# Side chains at the interface of a minibinder and a Mutator family transposase

The target is a Mutator family transposase from Streptosporangiaceae, possibly a single domain of it.

Target sequence: MAYDERLEREAIQDVVTRLVARFTGTRSAEQVEAAVRTAYDRFATSPVRDFIPVLVEHDSKELLRGGTV

Starting binder sequence: PSLATLRVLAAIFDGEVDVDRGPDPRATLRHARVTIATFERNIAQLRRLIARESSGAQRRMLEYQLRIFEELLVGAREVRRQLAA

Here is the predicted structure of the unmutated complex.
Amino acid sequence: MAYDERLEREAIQDVVTRLVARFTGTRSAEQVEAAVRTAYDRFATSPVRDFIPVLVEHDSKELLRGGTV
Amino acid sequence: PSLATLRVLAAIFDGEVDVDRGPDPRATLRHARVTIATFERNIAQLRRLIARESSGAQRRMLEYQLRIFEELLVGAREVRRQLAA
């Protein structure tokens, strides 16, 4: 399993940045960060990681819309 | 996949990109084409892993990932169809 962990982490930070902006006024930056960590942890053991940031962003949006952090 | 590709895919998945009115439809088509091949490869890999996975928790996580990838593939193919027509 060869992939660029640095690119993955950079993409995850990009997700956080976009979601903080998107949920401004509804969720705090800390709530967004918590939702992203929760979603990211769901895939911690997956060996298939090419699009983990897309999965994380999708799940994070669902968590933030549902009021669960 | 590049950050630009990941951003486009996330928007497609959420239905937030109007592909007919996007700022650069040819760039969007290029991202969709590259992505479709990668999604197909990842789906095949996920199916093989699921078939061999004995841990119920790990298998459920992989099945969830597969389901989302299948949804993304449908969306990416729709983008390709709209822009190539």

Every structure and binding outcome described here is predicted by computation rather than measured.

## The third helix and its surroundings

Problem: The binder mutation I68L would impair predicted recognition of the target. True?

Solution: Not true; predicted recognition improves greatly. On the binder's third helix, I68 rests against target L55. Leucine keeps that contact and also reaches target F43, while binder D14 gains a hydrogen bond to target H58. Leucine branches farther from the backbone, which may suit both the helix and this hydrophobic patch. This candidate becomes the running best.

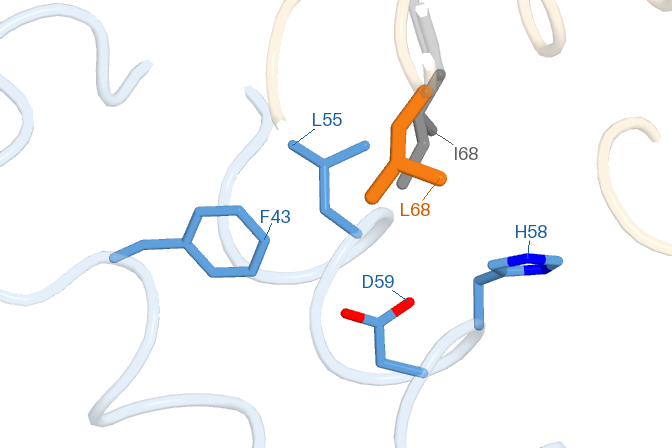
I68L beside target F43, L55, H58 and D59, with the old side chain gray, the new one orange and target residues blue. Here and below, any dashes link polar atoms that lie close in one sampled model; only those that persist from model to model count as bonds in the text.

Problem: Would the variant with R7Y, Q58N and Q65F be a stronger or a weaker candidate for binding?

Solution: Far weaker, the prediction suggests. Beforehand, binder R7 forms a salt bridge with target D14, binder Q58 hydrogen-bonds to target T45, and binder Q65 bonds to target S46 and the V48 backbone. Afterwards, the binder cannot be placed reliably. Disruption of these polar links is a plausible cause, but no single mutation can be blamed. None is kept.

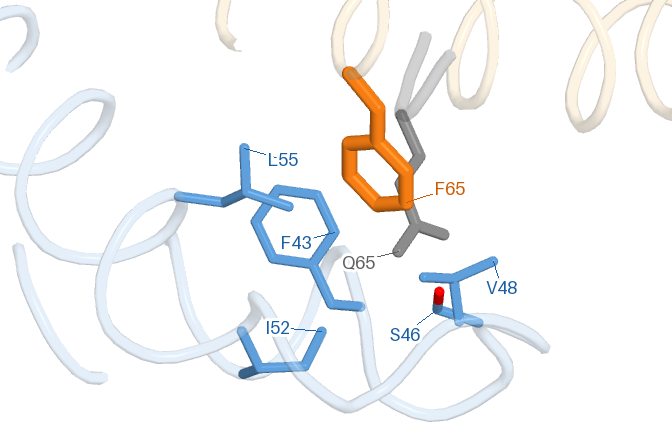
Q65F with target F43, S46, V48, I52 and L55.

## Facing target F51, V54 and H58

Problem: Would the F13L variant bind better or worse than the running best?

Solution: Worse, as modelled. Both residues at this first-helix position touch target H58. Elsewhere, binder Q65 and L68 lose contact with target F43, which may outweigh gains such as a hydrogen bond from binder N42 to target D50. The running best is unchanged.

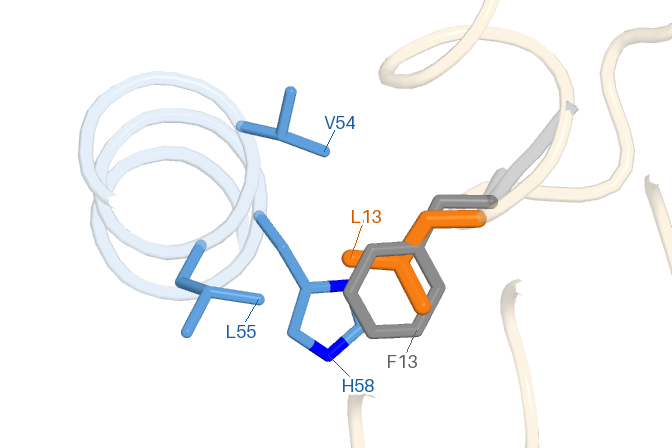
F13L beside target V54, L55 and H58.

Problem: Does L9A favour binding or disfavour it?

Solution: Neither, by prediction. On the first helix, alanine still meets target F51 and V54, so leucine's length appears unnecessary. Binder L6 loses target P53 and binder D14 loses its hydrogen bond to target H58, with no evident net cost. This candidate is set aside.

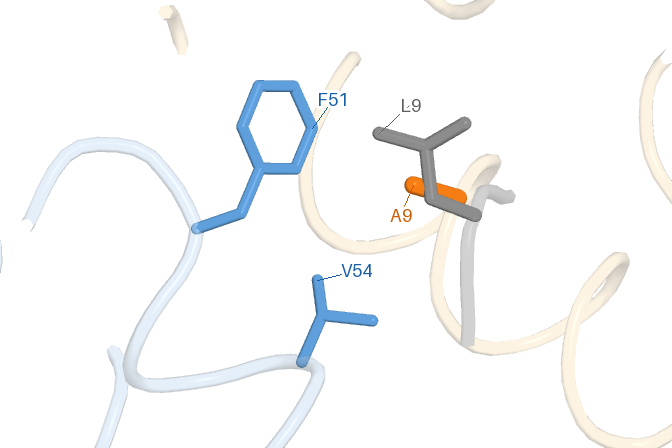
L9A facing target F51 and V54.

Problem: Together, F13L, F39A and F69T would impair predicted recognition. True?

Solution: Not true; recognition is predicted to improve. Each binder helix gives up a phenylalanine. Binder L13 keeps target H58 and adds target L55, while binder A39 and T69 still touch target F51, though T69 lacks the old contact with target L55. Binder T38 and N42 gain contacts with target D50.

Removing several bulky rings may let the helices settle differently around target F51. Since F13L alone fares worse, the benefit seems to require one or both of its companions. All three mutations enter the running best.

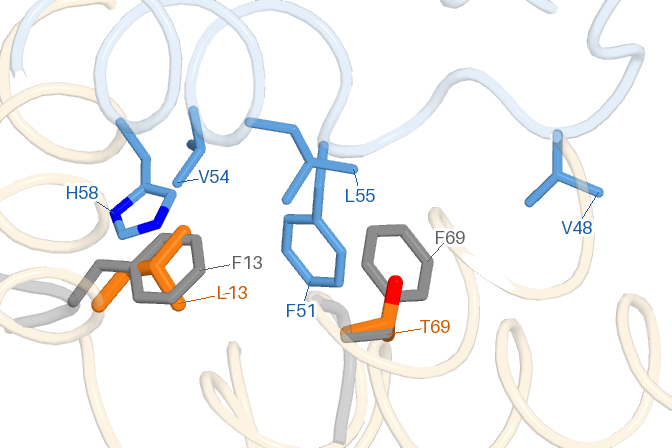
F13L and F69T among target V48, F51, V54, L55 and H58.

## The first helix, its loop and the charged edge

Problem: Would the variant with E16R, L62Y and L72I be a stronger or a weaker candidate?

Solution: Neither; it is predicted to be equivalent. Binder E16, in a loop, forms salt bridges with target R22, K61 and R65, whereas arginine puts a like charge near target R22 and K61. On the third helix, binder Y62 lies against target S46 and P47, which leucine only grazes, and binder I72 reaches target V54 as well as F51. Better packing may offset poorer charge pairing. None is kept.

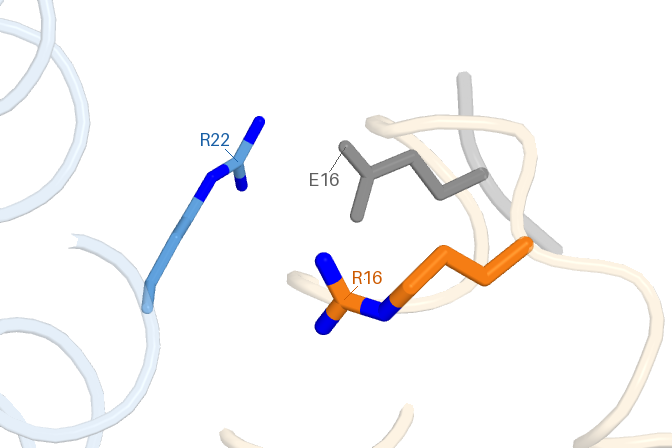
E16R near target R22, with the old binder laid onto the new pose.

Problem: Would the variant with R7E, E16W and L72Y bind better or worse than the running best?

Solution: Worse, in the prediction. Binder position 7 gives up its salt bridge to target D14, and position 16 its bridges to target R22, K61 and R65; neither replacement finds a lasting partner. Binder position 72 shifts from target F51 to V54. The lost charge pairs may explain the decline, though tyrosine's bulk could contribute. The candidate is dropped.

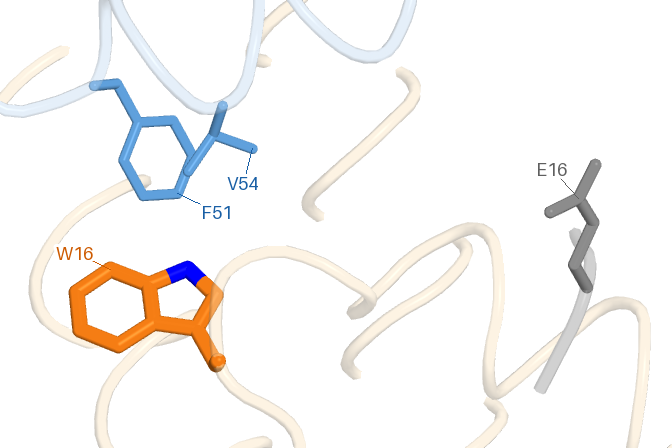
E16W with target F51 and V54, the old binder laid onto the new pose.

Problem: Does L3A favour binding or disfavour it?

Solution: Neither, as computed. Early in the first helix, binder L3 leans on target A11 and D14, while alanine only brushes target D14 and R18. The salt bridges from binder R7 to target D14 and binder E16 to target K61 also disappear, suggesting that this edge tolerates some loosening. Leucine stays.

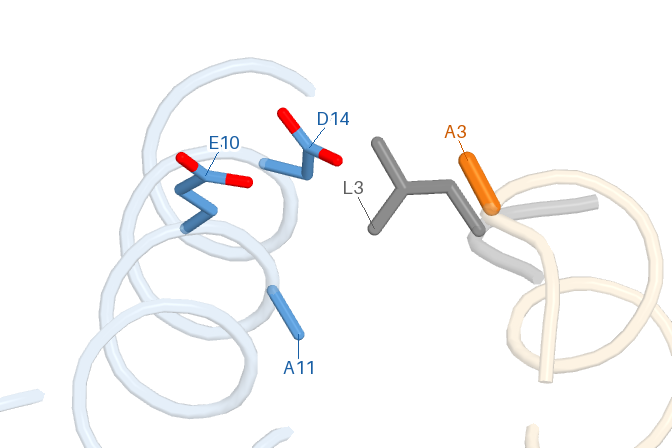
L3A near target E10, A11 and D14.

## Around target F51 and L55

Problem: T69I would impair predicted recognition. True?

Solution: Not true; predicted recognition stays steady. Threonine on the binder's third helix touches target F51, and isoleucine extends to target L55 too. Binder L13 meanwhile loses target L55, so the mutation may simply exchange which residue covers it. Threonine stays.

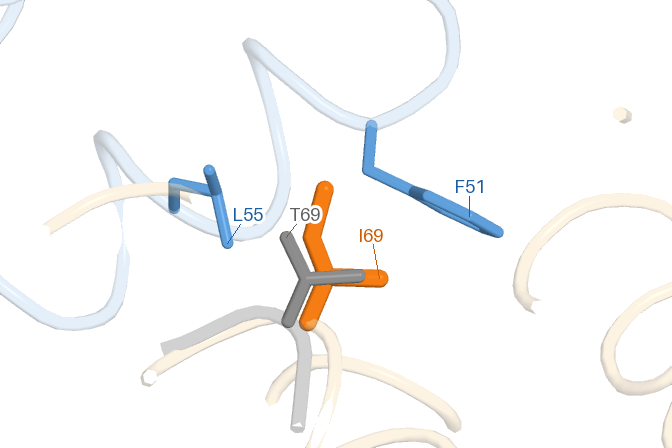
T69I beside target F51 and L55.

Problem: Made on the present running best, would the L9A variant be a stronger or a weaker candidate?

Solution: Stronger, the prediction suggests. Alanine again preserves leucine's contacts with target F51 and V54. This time binder L6 gains target F51 and binder P1 gains target D50, although other contacts lapse, including binder L13 with target L55.

The same mutation is neutral before F13L, F39A and F69T are present. A short side chain here may permit a closer fit only once those rings are gone. L9A joins the running best.

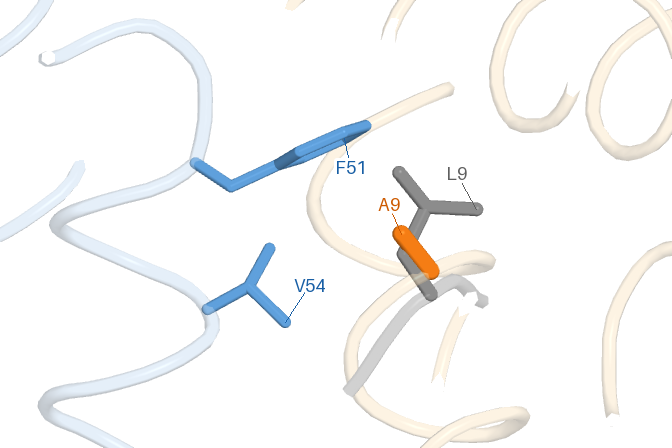
L9A next to target F51 and V54.

## The rim and the outer surface

Problem: Would the D14T variant bind better or worse than the running best?

Solution: Neither; predicted binding is about the same. Binder D14, on the first helix, hydrogen-bonds to target H58 and forms a salt bridge with target K61. Threonine rests against both and hydrogen-bonds to the lysine, apparently compensating for the missing charge. Aspartate stays.

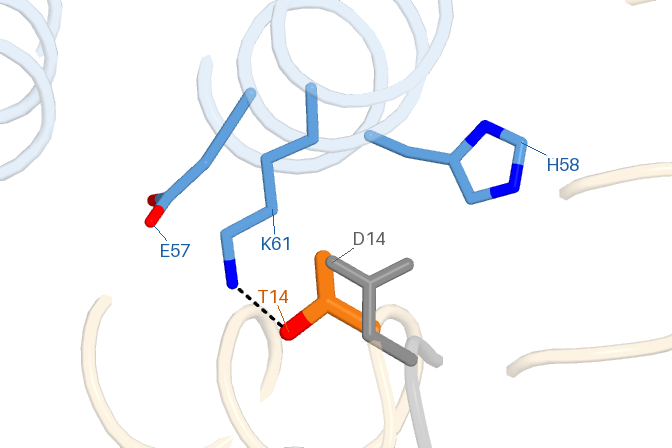
D14T beside target E57, H58 and K61.

Problem: Do L6T, E16G and L49W together favour binding or disfavour it?

Solution: Neither, as modelled. Binder T6 keeps target V54 but loses F51, and binder W49, on the second helix, meets target P47 as leucine does. Glycine removes the salt bridges of binder E16, but binder D14 picks up target R65, perhaps covering part of the loss. None is carried forward.

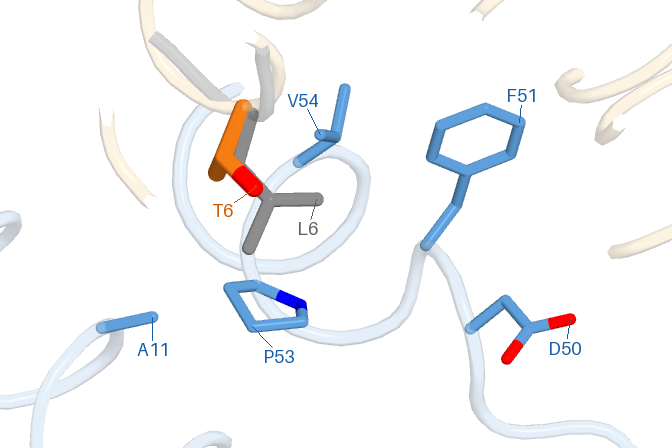
L6T with target A11, D50, F51, P53 and V54.

Problem: M61S would impair predicted recognition. True?

Solution: Not true; recognition is expected to hold steady. Methionine on the binder's third helix lies against target F43 and S46. Serine instead hydrogen-bonds to the backbone of target R42, seemingly an even trade of packing for a polar link. Methionine stays.

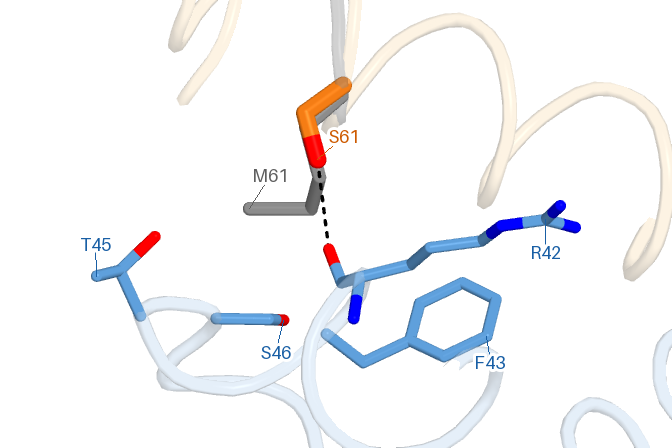
M61S near target R42, F43, T45 and S46.

Problem: Would the V74A variant be a stronger or a weaker candidate?

Solution: Neither; the two look equivalent in the prediction. This third-helix position makes no consistent contact with the target as valine or alanine, which probably explains the indifference. Valine stays.

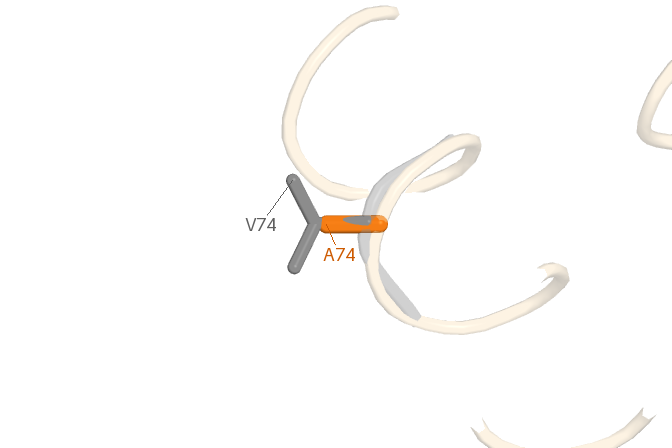
V74A, with no target residue close enough to be drawn.

Problem: Would the L3K variant bind better or worse than the running best?

Solution: About the same, as computed. Leucine's packing against target A11 and D14 gives way to a lysine that touches target L7 and forms a salt bridge with target D14. Binder R7 loses its own bridge to that aspartate, so the charge pair seems merely to change hands. The mutation is not kept.

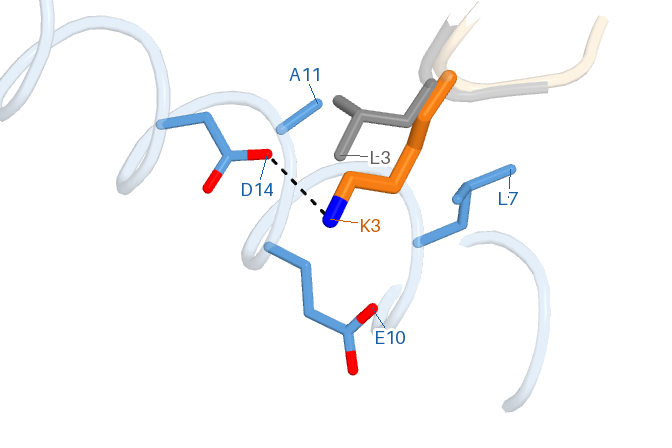
L3K beside target L7, E10, A11 and D14.

## Along the target loop from T45 to F51

Problem: Does T38I favour binding or disfavour it?

Solution: Neither, the prediction indicates. On the second helix, both branched side chains sit against target D50 and F51, so threonine's hydroxyl appears dispensable. Binder A9 loses target F51 without an evident penalty. Threonine stays.

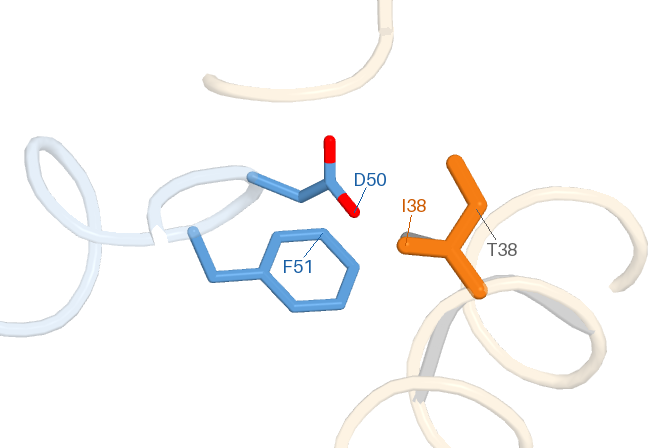
T38I facing target D50 and F51.

Problem: Together, P1Y, L13Y and Q65I would impair predicted recognition. True?

Solution: True; predicted recognition is severely impaired. Binder Y1 adds hydrogen bonds to target D50 and reaches target M1 and L7, and binder Y13 retains target V54 and H58. Binder I65 touches target F43 and L55 but cannot supply glutamine's hydrogen bonds to target S46 and the V48 backbone. Binder L6 also loses target F51 and V54, and binder A9 loses target V54.

Leaving the target loop's polar groups unpaired may be costly, though the tyrosines could also displace the first helix. None of these mutations is kept.

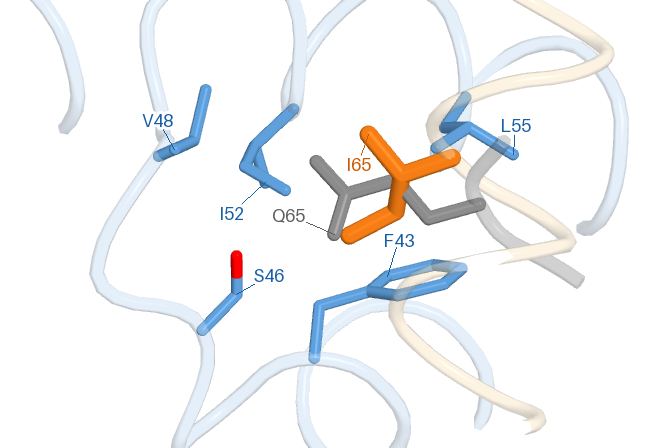
Q65I among target F43, S46, V48, I52 and L55.

## The whole interface

The best design overall carries L9A, F13L, F39A, I68L and F69T, and is predicted to bind far better than the start.

Final binder sequence: PSLATLRVAAAILDGEVDVDRGPDPRATLRHARVTIATAERNIAQLRRLIARESSGAQRRMLEYQLRLTEELLVGAREVRRQLAA

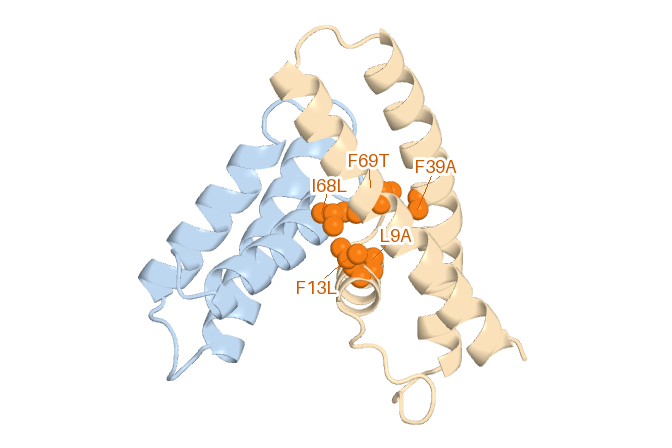
The final complex, with the target pale blue, the binder pale orange and side chains that differ from the start as orange spheres.

The predictions favour covering target F51, V54, L55 and H58 with small or medium hydrophobic side chains, here binder L6, A9, L13, L68 and L72. Leucine at binder position 68 gives the clearest individual gain. Leucine at 13, alanine at 39 and threonine at 69 help as a set, and alanine at 9 helps once they are present.

Against the target loop, the predictions favour keeping the binder's amides: N42 for target D50, Q58 for target T45, and Q65 for target S46 and the V48 backbone. Both candidates that replace binder Q65 fare far worse, although each carries other mutations. At the edge, binder R7, D14 and E16 supply complementary charges, and some of their pairings can be traded without predicted loss.

The changes to approach warily are hydrophobic replacements for binder Q65, removing the charge pairs of binder R7 and E16 together, and shrinking binder F13 while its fellow rings at 39 and 69 remain.